# A nanobody against an AlpA family regulator: reading the interface one mutant at a time

The target is an AlpA family phage regulatory protein from Burkholderiales, a small protein that may be one domain of a longer chain. Its binding site poses a mixed chemical problem. Exposed tryptophans and a leucine call for nonpolar partners, but basic side chains sit right beside them, and a neighboring loop offers both an acidic side chain and open backbone. A binder has to bury grease and match charge within a few residues of each other.

The structures and outcomes described here are computational: they were computed from modelled interfaces, not measured by experiment. Whether any of these designs really binds is unknown.

Target sequence: MEKLQALQVEMPQAGYIRQAGLLEVLPISPATLWRWVNKDAFPKPVKLSSRVTAWRFDEVRCWLQANG

Starting binder, a nanobody: QVQLQESGGGLVQAGGSLRLSCAASGNIGIIIEFGWYRQAPGKERELVASITSFGRTNYADSVKGRFTISRDNAKNTVYLQMNSLKPEDTAVYYCAAEILGPDGRVPEGDTPFPYWGQGTQVTVSS

The predicted pose of the binder on its target:
Amino acid sequence: MEKLQALQVEMPQAGYIRQAGLLEVLPISPATLWRWVNKDAFPKPVKLSSRVTAWRFDEVRCWLQANG
Amino acid sequence: QVQLQESGGGLVQAGGSLRLSCAASGNIGIIIEFGWYRQAPGKERELVASITSFGRTNYADSVKGRFTISRDNAKNTVYLQMNSLKPEDTAVYYCAAEILGPDGRVPEGDTPFPYWGQGTQVTVSS
């Protein structure tokens, strides 16, 4: 938690991270990521356009902080 | 490396209450989901209740309104409050968890619950 909390401070801006970038930080499979989303164990993504799905970085940071 | 330890089982009269606890210890980063399962002799193991990191709960129909799952993230502990117990609730109760390690990795596998406790017996007499 504290090391991830430090990352949150260093990158506090509102922003979006797409699946590939998210999976660089969380070394899990895409199947695992979506299983977690679908059971309310990870933040839900947003649609930035019809073809662009991304996660709000502040929500991912809060998830790490709240559960770590 | 990760261990789950149940406690709180025992013998109780029908209509009584028990509270099960399960503490997770070892190399833990984030507990994604806890589950309580039970298995009566000669029956398949069944999910009783589960709770996710966001606090979403699910219950088997047979226990809804009688059992309550909760978790204490600071203690890496899950609880099952069992009220209005019936002889049909007699079983070994197992704690299970999906856990993300502190390095951000999960164990490989198809199962949603790779970690299991040894079980605690709950016996409800009529």

Residues are numbered sequentially along each chain, not by an antibody scheme.

In the starting model, the binder's CDR1 laid Ile30 and Ile32 against the target's Trp63, with Ile32 also reaching Trp36, while Glu33 formed a salt bridge with Lys39. CDR2 covered the target's loop from Asp40 to Pro43. In CDR3, Glu98 paired with Arg35 and Lys39, and Leu100 and Val106 lay against Trp36. Each mutant below was built on the best design so far, which at the outset was this starting binder.

## The CDR3 tip and the nonpolar face of CDR1

The first mutant, Gly101Leu + Pro102Met, changed two neighbors at the tip of CDR3. Gly101 had no steady contact with the target, and Pro102 only grazed Lys3. Probably, this pair leaves the binder binding the target more tightly, according to the model. Met102 now lay against the target's Leu4 and shared a backbone-to-backbone hydrogen bond with it, while Leu101 touched Leu4 only lightly. The likely gain is added nonpolar surface near Leu4, though the pair cannot be split here. Both substitutions were kept.

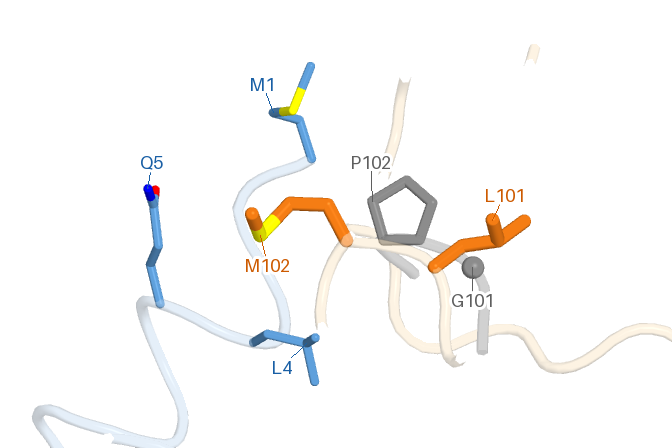
Gly101Leu + Pro102Met near the target's Met1, Leu4 and Gln5, with the old side chains in gray, the new ones in orange and the target's residues in blue. Only one of the repeated predictions is pictured each time, with dashes for its possible hydrogen bonds; some don't hold up in repeat predictions, and the text doesn't count them.

Next came Ile32Leu + Asp103Trp. Ile32, in CDR1, sat against both Trp36 and Trp63 of the target; Asp103, in CDR3, lightly met Met1 and Lys3. Looking at this mutant, the predicted binding verdict is strongly unfavorable. The model gave no trustworthy placement, so new contacts cannot be read. One plausible cause is the bulk of Trp103, which also removes a negative charge near Lys3, but the change at position 32 may matter as much. Neither was kept.

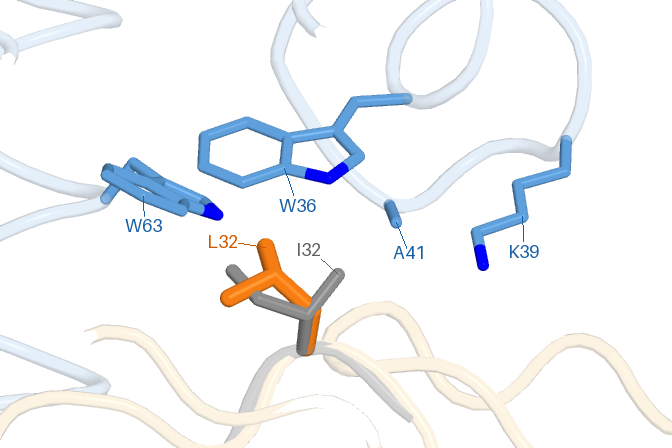
Ile32Leu beside the target's Trp36, Lys39, Ala41 and Trp63.

Ile30Val trimmed one carbon from a CDR1 side chain that rested on Trp63, Leu64 and Asn67. Owing to this substitution, the complex is predicted to strengthen. Val30 held on to Trp63 and Asn67 but gave up Leu64. Elsewhere, the Thr52 side chain gained a hydrogen bond to the backbone of Lys39, and the backbones of Phe54 and Met102 gained bonds to those of Asp40 and Lys3. Perhaps the smaller side chain let the surrounding loops settle better. Val30 joined the best design so far.

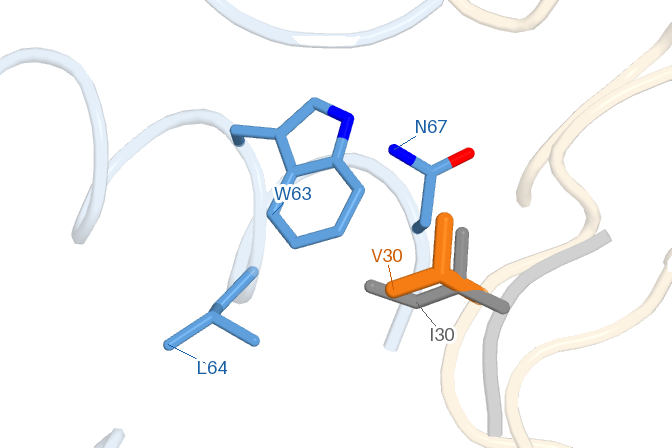
Ile30Val against the target's Trp63, Leu64 and Asn67.

Pro112Gly fell late in CDR3, at a position with no steady target contact. Probably, it leaves the binder binding the target just as tightly, in the model's estimate. Gly112 made no steady contact either, which fits a position away from the interface. The best design so far kept its proline.

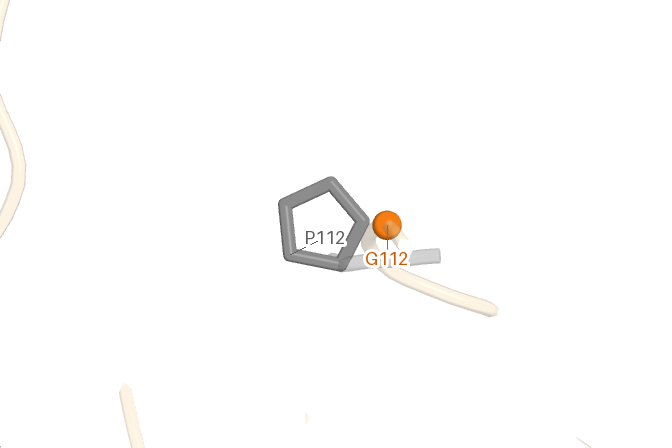
Pro112Gly, at a position where no target residue is close enough to be drawn.

## The CDR2 edge and the turn of CDR1

Arg56Lys + Gly104Ser paired a CDR2 change with one in CDR3. The Arg56 side chain had a salt bridge with Asp40, a hydrogen bond to the backbone of Asn38 and contact with Lys39; Gly104 brushed Lys3, Leu4 and Pro27. Looking at this mutant, the predicted binding verdict is unfavorable. Lys56 kept the salt bridge but not the contacts with Asn38 and Lys39, and Ser104 grazed only Pro27. The hydrogen bonds from Thr52 to Lys39 and from Phe54 to Asp40 also disappeared. These lost contacts may explain the drop, but neither substitution can be blamed alone, and both were dropped.

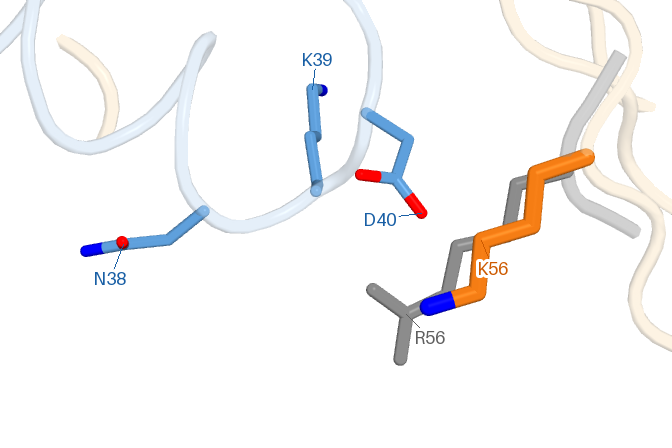
Arg56Lys beside the target's Asn38, Lys39 and Asp40.

Gly29Asn + Val30Ala altered two adjacent CDR1 residues. Gly29 made light contact with Leu4, Asn67 and Gly68, while Val30 covered Trp63 and Asn67. Owing to this mutant, the complex is predicted to weaken greatly. Ala30 reached Asn67 but no longer Trp63, and Asn29 made only glancing contacts. CDR2 again lost its hydrogen bonds from Thr52 to Lys39 and from Phe54 to Asp40. Alanine is probably too small to cover the tryptophan, although Asn29 may share the blame. The best design so far was unchanged.

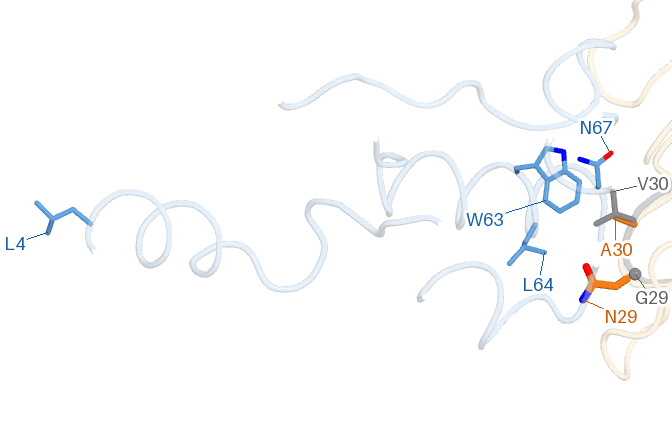
Gly29Asn + Val30Ala near the target's Leu4, Trp63, Leu64 and Asn67.

Val30Ile + Ile31Asp + Thr52Leu + Leu100Ile spread across all three CDRs. Val30 rested on Trp63 and Asn67, and Ile31 lightly met Asn67. The Thr52 side chain bonded to the backbones of Lys39 and Asp40, and Leu100 lay against Leu4 and Trp63. Probably, this mutant leaves the binder binding the target far less tightly, as modelled. No dependable pose emerged, so the new contacts are unknown. Leucine at position 52 cannot replace the threonine side chain's hydrogen bonds, which may be part of the cause. All four were set aside.

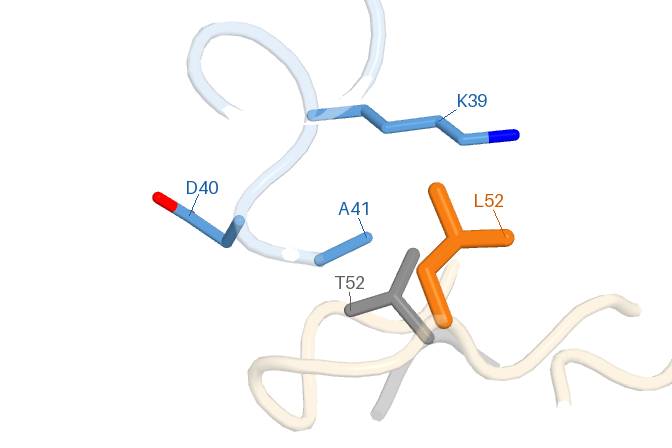
Thr52Leu, laid onto the earlier design's pose, beside the target's Lys39, Asp40 and Ala41.

## Across the three loops

Ile31Leu + Glu33Val + Phe54Asn + Val106Gln touched several contact points at once. Ile31 only skimmed Asn67, but Glu33 was salt-bridged to Lys39, Phe54 spanned Asp40 to Pro43 along with Trp63, and Val106 sat on Ile28 and Trp36. Looking at this mutant, the predicted binding verdict is strongly unfavorable. The model could not settle on a pose. Valine cannot form the salt bridge to Lys39, a likely contributor among four changes whose effects are not separated. The best design so far stood.

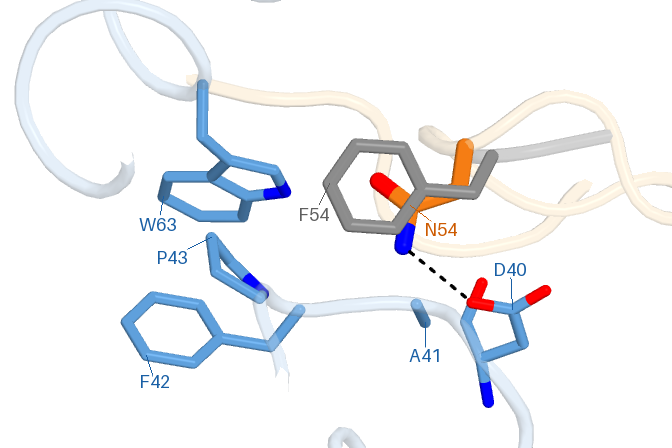
Phe54Asn over the target's Asp40, Ala41, Phe42, Pro43 and Trp63.

Gly29Asn + Phe54Tyr + Leu100Arg + Gly104Ser followed. Gly29 and Gly104 made only light contacts, whereas Phe54 covered the Asp40 to Pro43 loop and Trp63, and Leu100 lay on Leu4 and Trp63. Owing to this mutant, the complex is predicted to weaken greatly. Its pose could not be relied on, so the fate of each contact is unclear. Arg100 would put a charge where a nonpolar side chain had been, which may have hurt; how much Tyr54 mattered cannot be told. None of the four was adopted.

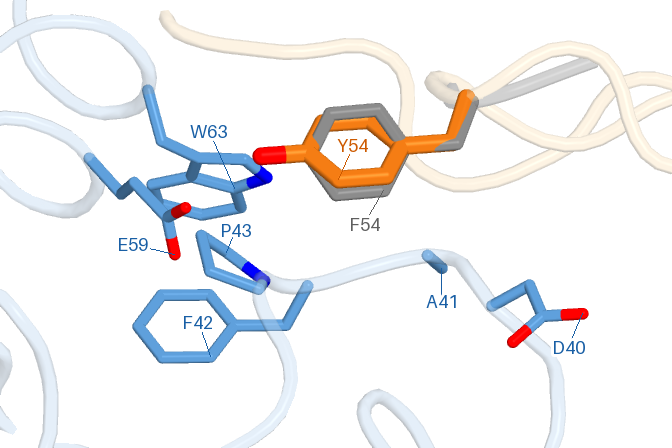
Phe54Tyr near the target's Asp40, Ala41, Phe42, Pro43, Glu59 and Trp63.

Val30Tyr + Thr52Arg put two much larger side chains into CDR1 and CDR2. Val30 had fitted against Trp63 and Asn67; Thr52 had touched Lys39 and Ala41, with side-chain hydrogen bonds to the backbones of Lys39 and Asp40. Probably, this mutant leaves the binder binding the target far less tightly, by computed estimate. No pose was reliable enough to show new contacts. Crowding is a reasonable suspicion, and Arg52 would also bring positive charge near Lys39. Val30 and Thr52 both remained.

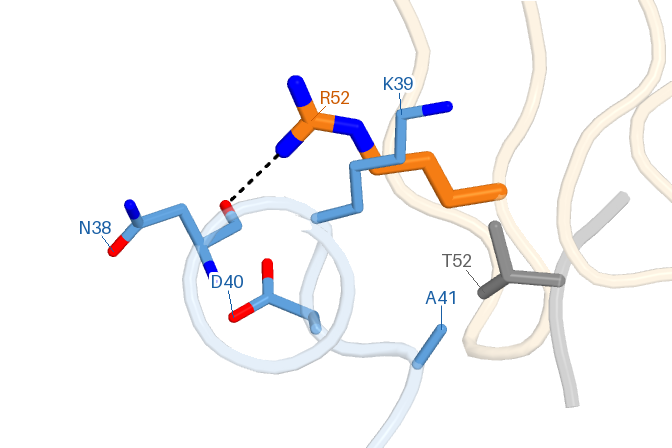
Thr52Arg beside the target's Asn38, Lys39, Asp40 and Ala41.

Gly29Ser + Ile32Tyr + Phe54Ile + Leu100Ser changed one light contact and three substantial ones. Gly29 skimmed Leu4, Asn67 and Gly68. Ile32 sat on Trp36 and Trp63, Phe54 on Trp63 and the loop from Asp40 to Pro43, and Leu100 on Leu4 and Trp63. Looking at this mutant, the predicted binding verdict is strongly unfavorable. The modelled arrangement was too uncertain to interpret. Serine at position 100 offers far less nonpolar surface than leucine, one probable cause among several. The best design so far was retained.

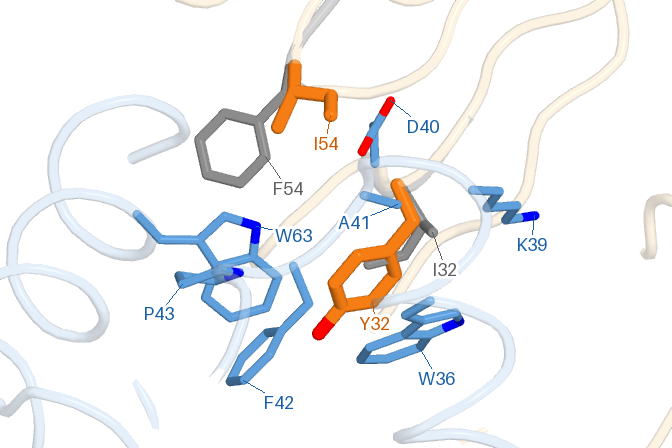
Ile32Tyr + Phe54Ile, laid onto the earlier design's pose, near the target's Trp36, Lys39, Asp40, Ala41, Phe42, Pro43 and Trp63.

Gly29Ala + Ile32Val + Leu100Val + Asp103Ser made milder changes in CDR1 and CDR3. The old Gly29, Ile32 and Leu100 contacts were those just described; Asp103 stood close to Glu2, a like charge. Owing to this mutant, the complex is predicted to weaken. Val32 still met both tryptophans, but Val100 moved from Leu4 and Trp63 to Trp36. Ala29 and Ser103 made only light contacts, and the Thr52 hydrogen bond to Lys39 and the Phe54 bond to Asp40 were lost. Reduced nonpolar reach probably outweighed any relief from removing the like charge. No change was kept.

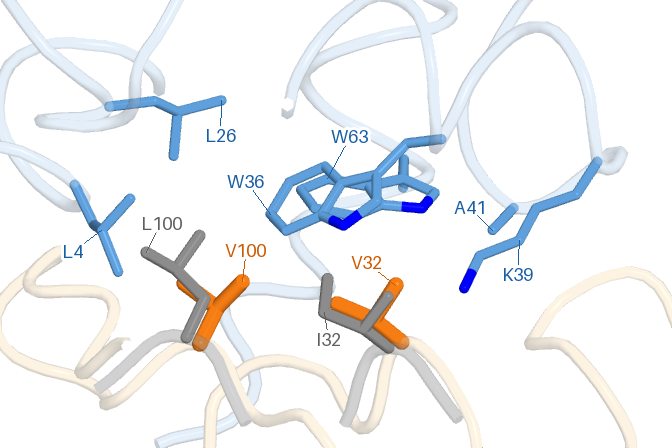
Ile32Val + Leu100Val near the target's Leu4, Leu26, Trp36, Lys39, Ala41 and Trp63.

## Glu33 opposite Lys39

Glu33Leu tested this CDR1 position alone. Glu33 lay against the target's Lys39 and formed a salt bridge with it. Probably, the substitution leaves the binder binding the target far less tightly, according to the prediction. No clear pose was found. Leucine is similar in size but uncharged, so the lost charge pairing is the likeliest explanation. Glu33 stayed.

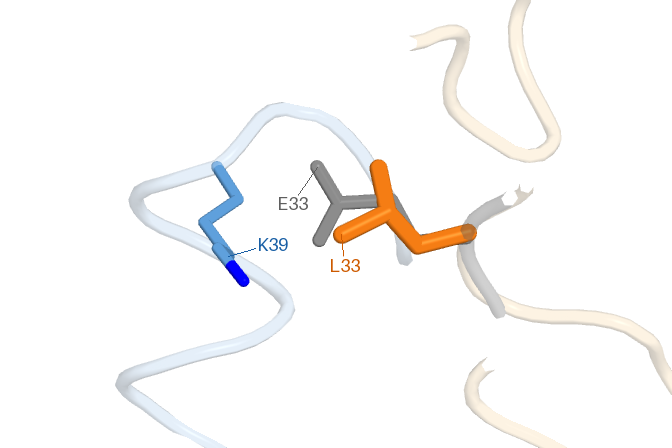
Glu33Leu beside the target's Lys39.

Glu33Lys reversed the charge at the same position, again replacing the residue paired with Lys39. Looking at this substitution, the predicted binding verdict is strongly unfavorable. Here too the model offered no firm placement. Two positive side chains facing each other would be expected to repel. The glutamate was kept once more.

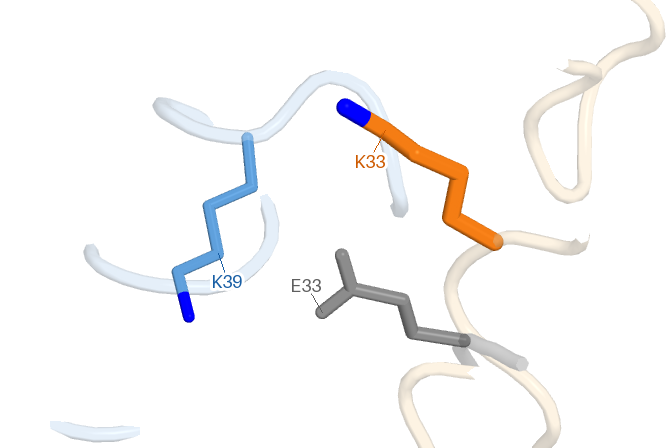
Glu33Lys beside the target's Lys39.

## CDR3 against Leu4 and the tryptophans

Met102Pro restored the original residue at the CDR3 tip while leaving Leu101 in place. Met102 lay on Glu2, Leu4 and Gln5, and its backbone bonded to those of Lys3 and Leu4. Owing to this substitution, the complex is predicted to weaken. Pro102 kept only the backbone bond to Leu4, and the Thr52 side chain lost its bond to the Lys39 backbone. Proline's smaller, rigid side chain probably covers the surface less well. This isolates a predicted benefit of Met102, which remained in the best design so far.

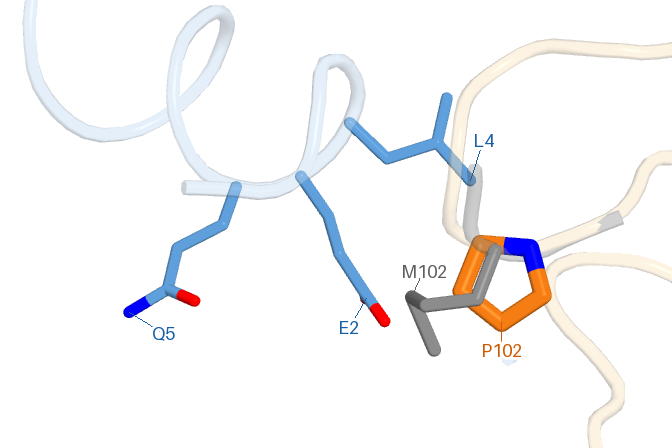
Met102Pro near the target's Glu2, Leu4 and Gln5.

Leu100Gln changed only the CDR3 leucine that rested on Leu4 and Trp63. Probably, it leaves the binder binding the target far less tightly, in the model's view. The pose was not dependable enough to trace new contacts. Glutamine is close to leucine in size but polar, so poor compatibility with this nonpolar patch is the likely reason. Leu100 was retained.

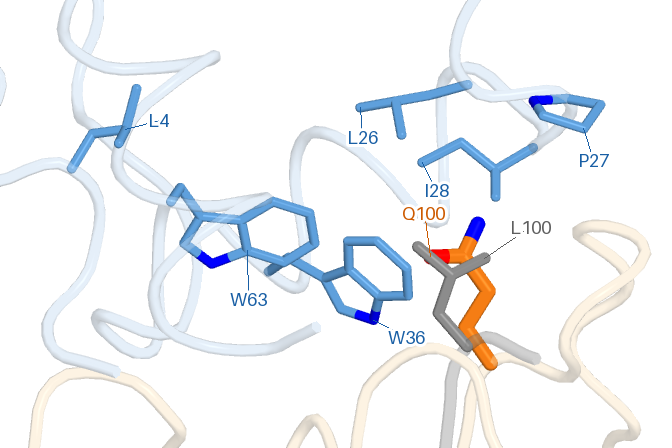
Leu100Gln near the target's Leu4, Leu26, Pro27, Ile28, Trp36 and Trp63.

## CDR2 over the Asp40 loop

Phe54Leu + Arg56Lys + Val106Leu + Pro112Gly combined two CDR2 changes with two in CDR3. Phe54 covered Trp63 and the loop from Asp40 to Pro43, Arg56 was salt-bridged to Asp40, Val106 met Ile28 and Trp36, and Pro112 had no steady contact. Looking at this mutant, the predicted binding verdict is favorable. Leu54 kept all five side-chain contacts of Phe54 but not its backbone bond to Asp40. Lys56 still touched Asp40 without the salt bridge, and Leu106 kept only Trp36. In the framework, the Asn73 side chain gained a hydrogen bond to the backbone of Ala66. With contacts both gained and lost, the list does not fully explain the improvement, and no single substitution can claim it. All four entered the best design so far.

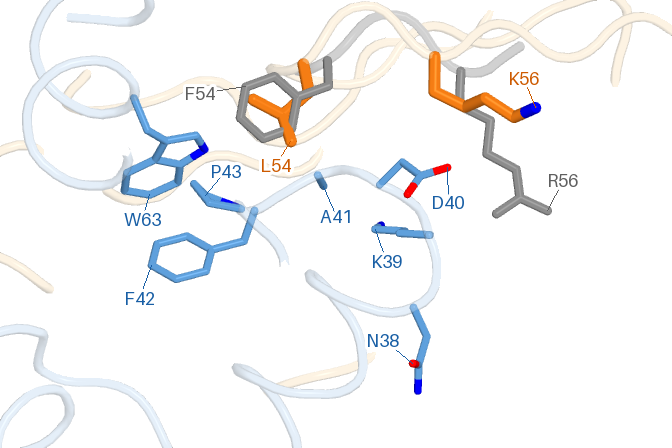
Phe54Leu + Arg56Lys near the target's Asn38, Lys39, Asp40, Ala41, Phe42, Pro43 and Trp63.

Phe34Met + Pro114Ala changed one residue in CDR1 and one in CDR3, neither with steady target contact. Owing to this mutant, the complex is predicted to stay intact as before. The new residues made no steady contact either; the one visible loss was a hydrogen bond between Asn73 and the target's Asn67. Distance from the interface probably explains the small effect. The best design so far kept Phe34 and Pro114.

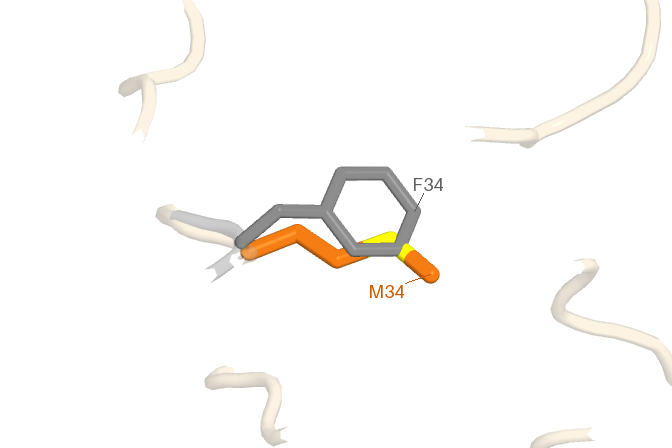
Phe34Met, at a position where no target residue is close enough to be drawn.

Leu54Asp replaced the CDR2 leucine that covered Trp63 and the loop from Asp40 to Pro43. Probably, it leaves the binder binding the target far less tightly, as computed. Asp54 touched only Asp40, Glu33 lost its close contact with Lys39, and Asn73 lost its bond to Asn67. A negative side chain beside Asp40, in place of a nonpolar one, would be expected to repel. The substitution was rejected.

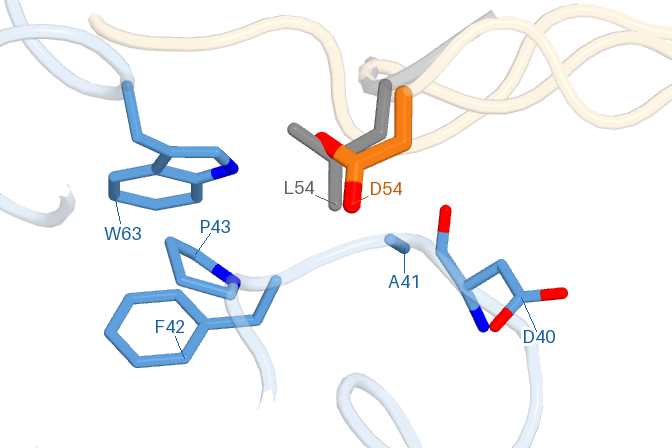
Leu54Asp near the target's Asp40, Ala41, Phe42, Pro43 and Trp63.

## The final design

No further changes were tried. The best design overall carries Ile30Val, Phe54Leu, Arg56Lys, Gly101Leu, Pro102Met, Val106Leu and Pro112Gly, and its predicted binding is much stronger than that of the starting binder.

Final binder: QVQLQESGGGLVQAGGSLRLSCAASGNIGVIIEFGWYRQAPGKERELVASITSLGKTNYADSVKGRFTISRDNAKNTVYLQMNSLKPEDTAVYYCAAEILLMDGRLPEGDTGFPYWGQGTQVTVSS

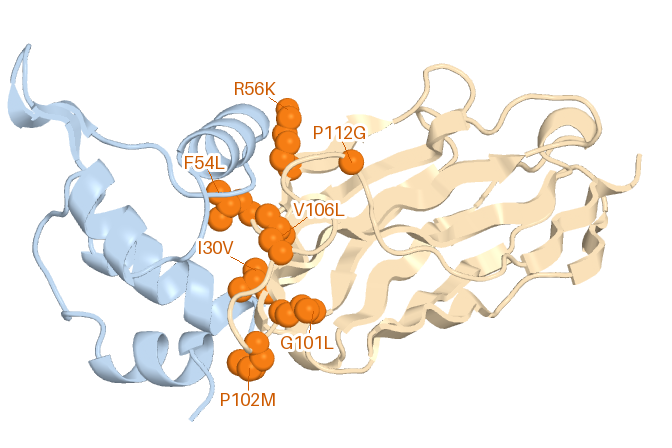
The whole final complex, with the target in pale blue, the binder in pale orange and the side chains that differ from the start shown as orange spheres.

## What this target wants from a binder

The predictions favor a nonpolar core ringed by complementary charge. At binder position 100, leucine suits Leu4 and the tryptophans: glutamine alone was predicted to be very costly, and every group replacing this leucine also fell. Position 102 favors methionine over proline. Position 30 favors valine over isoleucine; alanine and tyrosine appeared only in mutants that failed badly in the model, so their separate costs are uncertain. Ile32 is best kept for Trp36 and Trp63, with the same caution, since its replacements were always tested in company.

Glu33 is the clearest charged position. Opposite Lys39, both leucine and lysine were strongly disfavored on their own. Glu98 makes similar use of Arg35 and Lys39 in the model, but it was never varied, so its importance is inferred from contacts alone.

Over the Asp40 to Pro43 loop, position 54 favors a broad nonpolar side chain. Phenylalanine and leucine both served, whereas aspartate was strongly disfavored; asparagine, tyrosine and isoleucine were seen only in failing groups. Thr52 is worth keeping for its small size and its side-chain hydrogen bonds to the target's backbone, though it too was changed only in company. Position 56 accepts a basic residue near Asp40, but lysine appeared in both a weaker and a stronger group, so its preference over arginine is unsettled. The same doubt applies to leucine at position 106, which improved only as part of a group.

Away from the contacts, glycine at position 112 made no predicted difference on its own, and the joint change at positions 34 and 114 was likewise neutral. The predictions favor spending effort elsewhere: preserve the nonpolar cover and the charge pairing first, avoid polar or like-charged replacements there, and test grouped changes singly before trusting any one of them.